Point mutations in a minibinder against RNA 2',3'-cyclic phosphodiesterase

The target is an RNA 2',3'-cyclic phosphodiesterase from Bacillaceae.

Target sequence: MKHNTHYFIAVPIEKEQQTIIQNWLATKKDKLPFQSWVHQNDYHITLAFLGHVDSNHLLKQLSERINNKMENIQPFILSLKDMNVFGRSDAPRIFWAGVEDSISLDHLQSEVFQACTEIGFTLDSKPFRPHITLARRWKSERPFEKTEEFQQAFSNIQAPFRVNKIHLYRTHLDRSPKYEAIEVFPLQGEQ

Starting binder sequence: MTSEEEFLAEILEMAMEIERTGDYSEEKVERVRELLDEYMAGMGLETDEELAEAIRRVARMMQ

This is the structural model for those sequences.
């Protein structure tokens, strides 16, 4: 099995928000022994996880369909909110930054999901749980403890960011940063 | 099978090959762990139990 390039569609996290996240982490990373940390240029919010795609024709059809959908989606504002984890509460697998609830983000995800299924992907319809993965696998005998600072991350910051594009990403597990944007889709709705 | 279940099935095949051959090289084992982390994050699974349920479901499909 040749190692596994997989694909996903996501909102990229731009440099300003990368810096905000890195500034929060700067004084805390030593107290958070995770096995691996995501490169800041790889930060993203996944909208659809596609797995392996062996057909360039399918990727082309998907790109055209996504682009058509994005012509009708207006750019919108999103805000970072909180830090949290997935996995065991005392030894989590995924450490992530969250975002404020957003009807616009939910709509974007729904349109992307629909585009994928219309092209022929069979995707899991699990609830959308937007998050920005920062680190993976807690690596300590000491249990992980979620402190108040996690729930207060970004709480007093007015640091909105504009979502105006999404990417089709290809993964290269042997690199850092590991995600290659192979297509860029501007959100082009004006009303 | 969904596209996500097919991805998970390939990870499980890698893990089973490691077990079958006894070749527990750090590179191979870490690649399986990395792919499971990618799956868990990409799917937005909240708990190790959700991941375990997905693994069991896919393993049954592979039989």
């Amino acid at each position: 099995m040749k190692h596994n390039t997989h694909y996903f569609i996501a909102v990229p996290i731009e440099k300003e928000q990368q810096t905000i996240i890195q500034n929060w982490l700067a004084t805390k990373k030593d107290k958070l022994p995770f096995q691996s940390w995501v490169h800041q240029n790889d930060y993203h919010i996944t909208l659809a996880f596609l797995g392996h795609v062996d057909s360039n024709h399918l990727l082309k059809q998907l790109s055209e369909r996504i682009n058509n959908k994005m012509e009708n989606i207006q750019p919108f504002i999103l805000s970072l909110k909180d830090m949290n984890v997935f996995g065991r509460s005392d030894a989590p697998r995924i450490f992530w930054a969250g975002v404020e609830d957003s009807i616009s983000l939910d709509h974007l995800q729904s349109e992307v999901f629909q585009a994928c299924t219309e092209i022929g992907f069979t995707l899991d319809s699990k609830p959308f749980r937007p998050h920005i993965t920062l680190a993976r696998r807690w690596k300590s005998e000491r249990p992980f403890e979620k402190t108040e600072e996690f729930q207060q991350a970004f709480s007093n910051i007015q640091a909105p960011f504009r979502v105006n594009k999404i990417h089709l990403y290809r993964t290269h597990l042997d690199r850092s940063p590991k995600y290659e944007a192979i297509e860029v889709f501007p959100l082009q709705g004006e009303q | 099978m969904t596209s996500e279940e097919e991805f998970l099935a390939e990870i499980l095949e890698m893990a089973m090959e490691i077990e079958r051959t006894g070749d527990y090289s750090e590179e191979k084992v870490e690649r399986v762990r990395e792919l499971l982390d990618e799956y868990m994050a990409g799917m937005g699974l909240e708990t190790d139990e959700e991941l375990a349920e997905a693994i069991r479901r896919v393993a049954r499909m592979m039989q």

Every structure and binding outcome described here comes from computation, and none from experiment.

Trial 1. The starting binder is the first template, and the mutation T2Q makes its modelled interaction weaker. Binder T2, in the loop before helix 1, rests against target T122 and L123. With glutamine the binder settles in a different orientation, where this residue only grazes target L173 and D174. The compact threonine may help seat the start of the helix, and it stays.

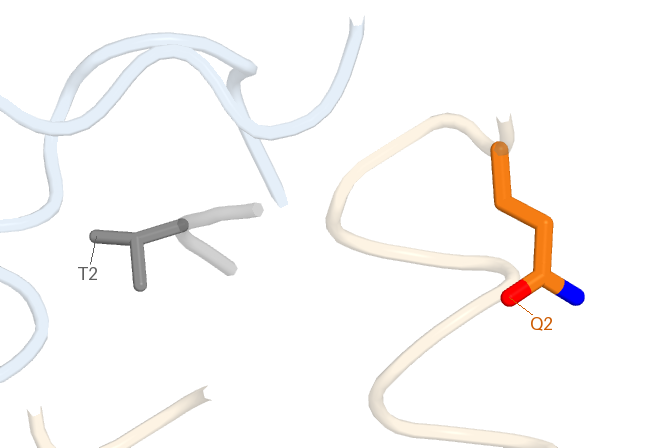
T2Q, with the old binder laid onto the new pose, the old side chain gray and the new one orange; target residues, blue in close-ups, are too distant to be drawn here. Each close-up shows one of several predicted models, with close polar atoms joined by dashes; a bond that most other predictions lack is treated as absent in the text.

Trial 2. E38H, in helix 2, weakens the modelled interaction. The binder's glutamate forms salt bridges with target R136 and K178 and hydrogen bonds with target H6 and Y179. Histidine makes only glancing contact with target F49, R136 and Y179, and binder R31 comes away from target L173. A stiff ring probably cannot reach into this polar site as the flexible glutamate does.

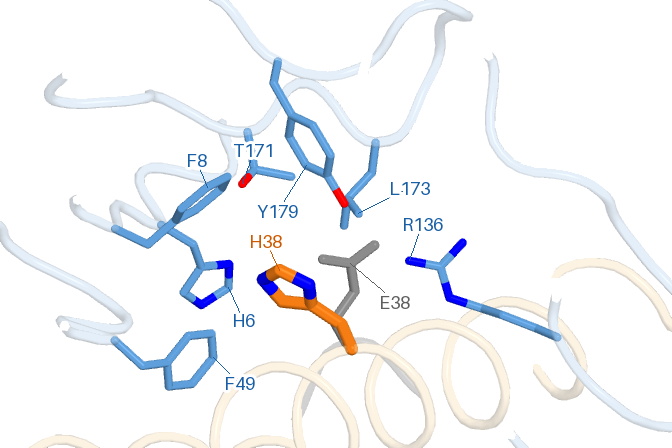
E38H among target H6, F8, F49, R136, T171, L173 and Y179.

Trial 3. With F7I in helix 1, the modelled interaction gets much weaker. The phenylalanine lies against target H6, F49, G51 and H52, and isoleucine keeps all but H52. Binder L35 also leaves target L173, and a new hydrogen bond from binder S3 to the backbone of target L50 does not compensate. These changes look modest for so large a loss, which suggests that a flat ring fits this aromatic patch more closely than a branched aliphatic group.

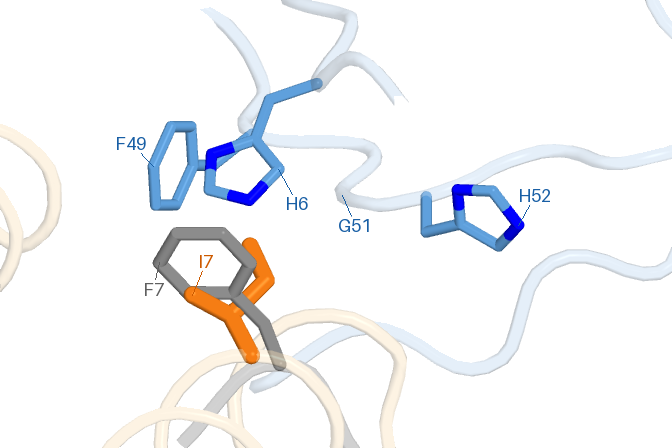
F7I beside target H6, F49, G51 and H52.

Trial 4. G44S, in the loop after helix 2, makes the modelled interaction stronger. Glycine offers only a backbone hydrogen bond to target R129. Serine keeps it, adds a side-chain hydrogen bond to the R129 backbone, and nestles against target F86 and R129. Elsewhere, binder S3 and E10 gain hydrogen bonds to the target's L50 backbone and H6, respectively, while binder R31 and L35 leave target L173 and binder M40 leaves target I94. The gain plausibly comes from a small side chain filling unused space. This variant becomes the template.

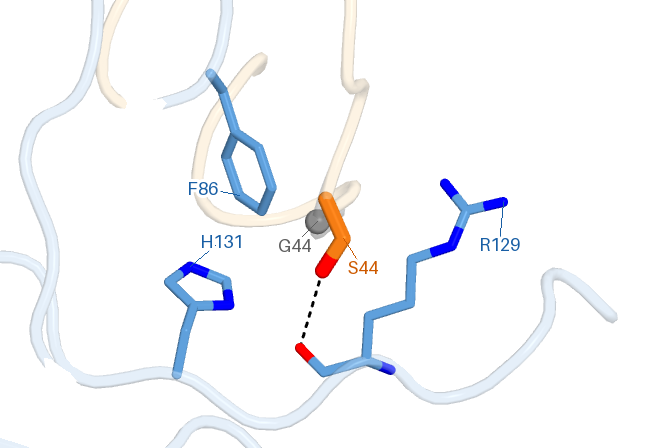
G44S with target F86, R129 and H131.

Trial 5. Made on the new template, F7L leaves the modelled interaction far weaker. Here the helix 1 phenylalanine touches target M1, H6 and F49. The leucine variant cannot be placed reliably on the target, so there are no new contacts to read. Since leucine and isoleucine both fall well short, hydrophobicity alone seems insufficient, and the size or flatness of the ring probably matters.

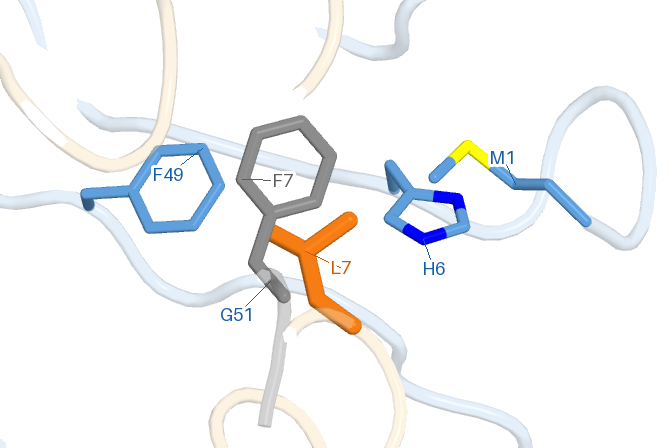
F7L laid onto the template's pose, with target M1, H6, F49 and G51.

Trial 6. The modelled interaction weakens sharply with T47Q, in the loop leading into helix 3. The threonine only brushes target G87, yet the glutamine variant has no dependable docked position. The contacts do not explain this. Threonine just ahead of a helix often caps its first turn, so one possibility is that the mutation disturbs the binder's own structure.

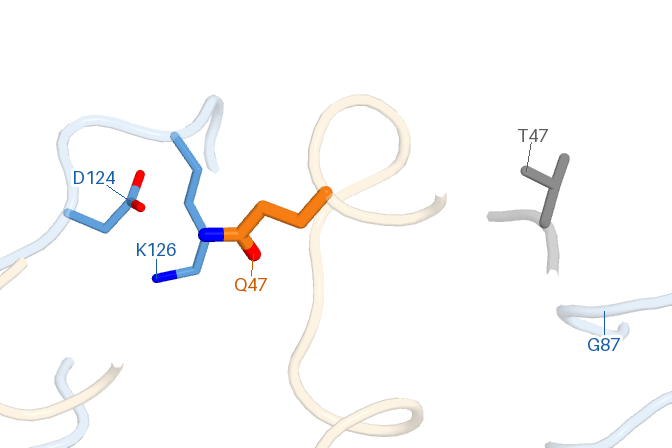
T47Q superposed on the template's pose, near target G87, D124 and K126.

Trial 7. E34M, in helix 2, gives a much weaker modelled interaction. The glutamate sits at the fringe of the interface, just reaching target R137, and methionine makes similarly faint contact with target R136 and R137. No lost bond accounts for the drop. A nonpolar side chain may simply be a poor neighbour for these arginines.

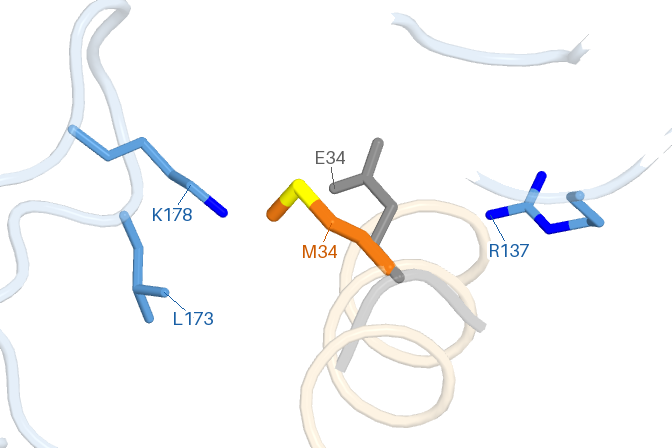
E34M near target R137, L173 and K178.

Trial 8. Shortening a helix 1 side chain with E10D greatly weakens the modelled interaction. The glutamate leans on target M1 and hydrogen bonds to target H6. Aspartate keeps the charge and the hydrogen bond but no longer reaches M1. Added packing of binder D37 against target R137, and of binder M40 against target I94, does not make up the difference. Side-chain length therefore appears important here.

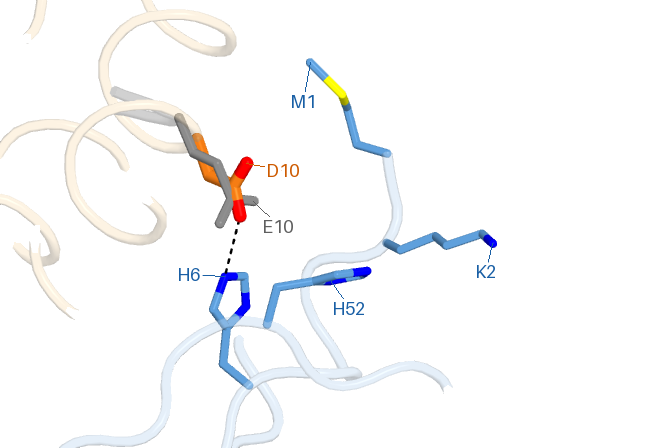
E10D with target M1, K2, H6 and H52.

Trial 9. After M40F, in helix 2, the modelled interaction is far weaker. The methionine tucks against target F86 and R93, whereas the phenylalanine variant yields no trustworthy arrangement of the complex. An aromatic partner for F86 is chemically reasonable, but a rigid, wider ring may not fit a space to which methionine can bend.

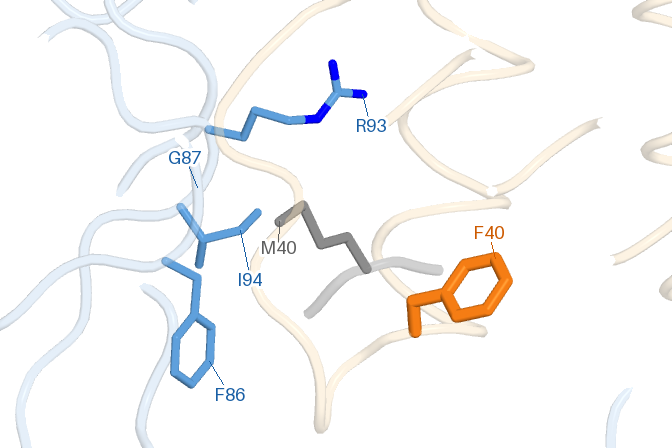
M40F laid onto the template's pose, with target F86, G87, R93 and I94.

Trial 10. E30K reverses a charge on helix 2, and the modelled interaction becomes much weaker. The glutamate's salt bridge to target R137 disappears, and lysine finds no lasting partner. Binder R33 now has its positive charge close to that same arginine, while binder F7, E10 and M14 all lose touch with target M1. Binder E38 gains a salt bridge to target R136 and binder L35 regains target L173, without rescuing the result. The likely cause is that an attraction to R137 gives way to an excess of positive charge.

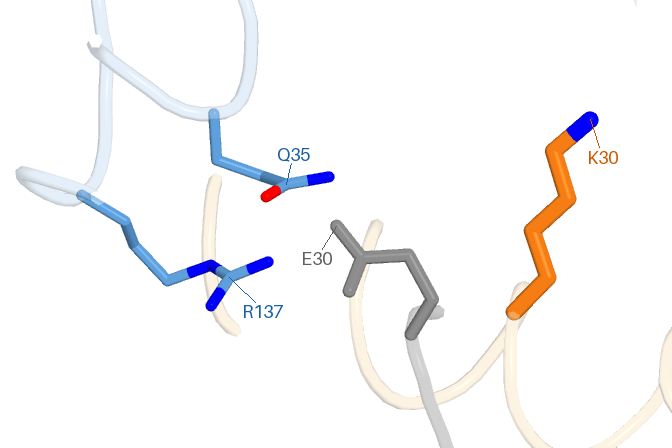
E30K beside target Q35 and R137.

Trial 11. Lengthening an acid in helix 2 with D37E produces a weaker modelled interaction. The aspartate pairs with both target R93 and R137 and lies against target R136. Glutamate keeps only the R93 salt bridge, packing against target R93 and I94 as the binder shifts to a different pose. With the charge unchanged, geometry is the probable explanation: the shorter acid seems better placed to serve both arginines.

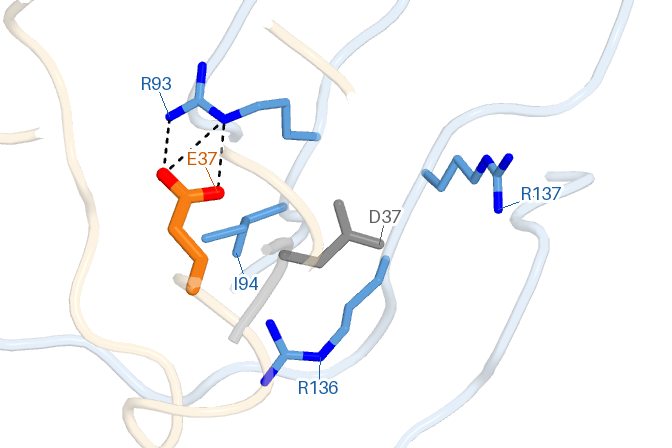
D37E among target R93, I94, R136 and R137.

Trial 12. E34Q, in helix 2, leaves the modelled interaction essentially unchanged. Glutamine skims target R137 just as glutamate does. Set beside E34M, this suggests that the position needs polarity more than a negative charge, although the sparse contacts cannot show why. The template keeps E34.

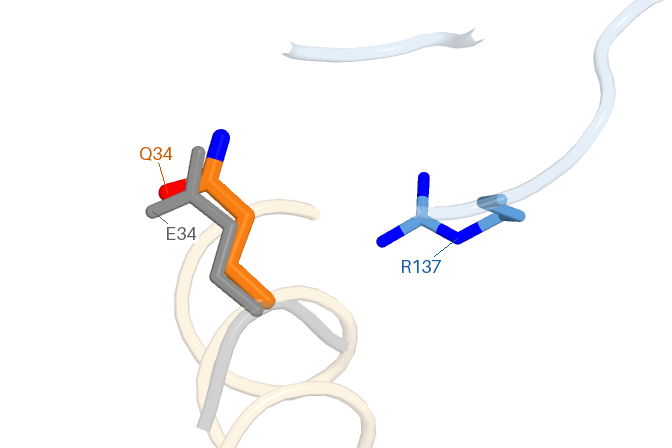
E34Q next to target R137.

Trial 13. With G42I, near the end of helix 2, the modelled interaction gets stronger. Glycine has no persistent contact with the target, while isoleucine reaches target F49, a ring that binder E4 and F7 also touch. Binder E10 gains packing against target H3 and H6 and a hydrogen bond to the H3 backbone, although binder S44 loses its hydrogen bond to the backbone of target R129. Covering more of F49 is a plausible source of the gain, and replacing glycine may also steady the helix. The template now carries both G44S and G42I.

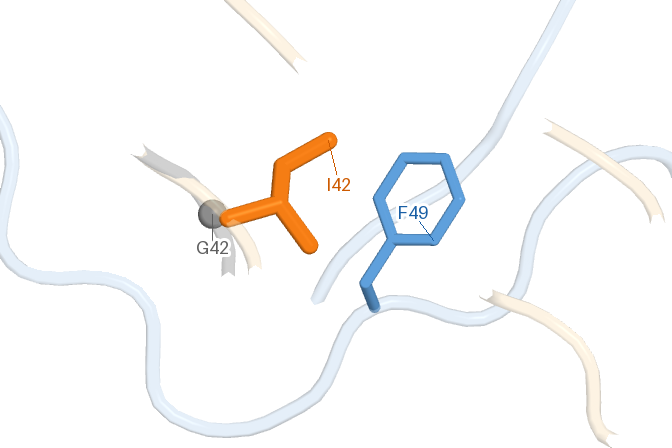
G42I with target F49.

Trial 14. The modelled interaction holds about level with E38Q, in helix 2. In this template the glutamate rests against target R136 and forms a salt bridge with target K178. Glutamine keeps the packing and gives up the bridge, while binder L35 picks up target L173. The charge thus looks dispensable, and the earlier loss with histidine more likely reflects shape, though that mutation was made on a different template. E38 is retained.

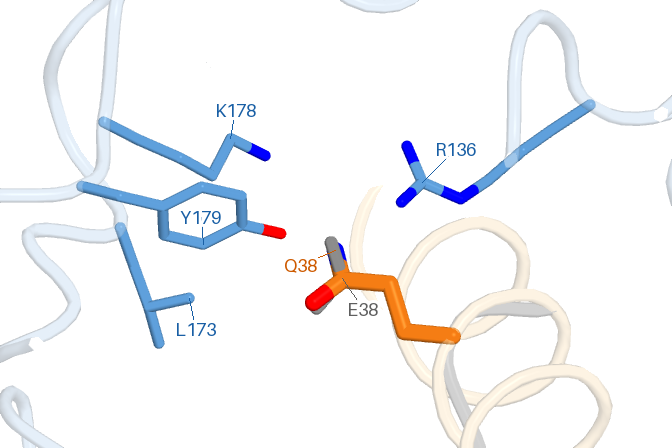
E38Q among target R136, L173, K178 and Y179.

Trial 15. E46W, in the loop between helices 2 and 3, makes little difference to the modelled interaction. Both residues lie against target R129 and form a main-chain hydrogen bond with target G87. Tryptophan gives up the salt bridge to R129 but adds packing against target F86 and W96, while binder E10 loses its packing against target H6. The new aromatic contacts seem roughly to offset the losses, and the mutation is not carried forward.

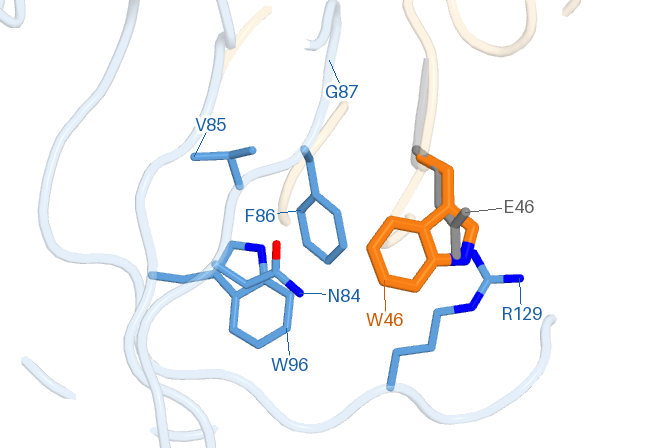
E46W with target N84, V85, F86, G87, W96 and R129.

The best design of the series is the template from trial 13, which combines G42I and G44S. Its interface is predicted with confidence, and its modelled interaction is much stronger than that of the starting binder.

Final binder sequence: MTSEEEFLAEILEMAMEIERTGDYSEEKVERVRELLDEYMAIMSLETDEELAEAIRRVARMMQ

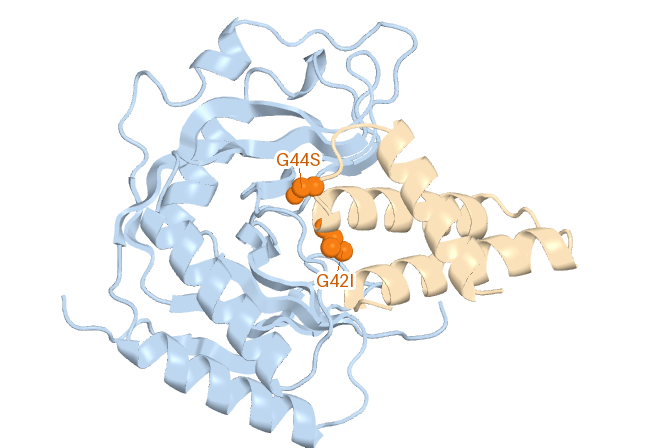
The whole final complex, with the target pale blue, the binder pale orange and the side chains introduced by G42I and G44S as orange spheres.

The predictions favor a binder that covers the target's patch around H6 and F49 with well-fitted side chains. That means the aromatic F7, a hydrophobic residue such as isoleucine at position 42, and a glutamate at position 10 long enough to reach target M1 as well as H6. Against target F86, R93 and R129, they favor a flexible methionine at binder position 40 and a small serine at 44. Position 46 accepts either glutamate or tryptophan, both of which keep the backbone bond to target G87.

Facing the target's basic R93, R136 and R137, the preferred binder has acids at positions 30 and 37, with the shorter aspartate at 37. Positions 34 and 38 take glutamate or glutamine about equally well, and threonine is preferred to glutamine at loop positions 2 and 47. The binder changes predicted to cost most are leucine or isoleucine at 7, a shortened acid at 10, lysine at 30, methionine at 34, phenylalanine at 40 and glutamine at 47, with histidine at 38 also worth avoiding. As positions 34 and 47 show, even a residue with little target contact may be costly to replace.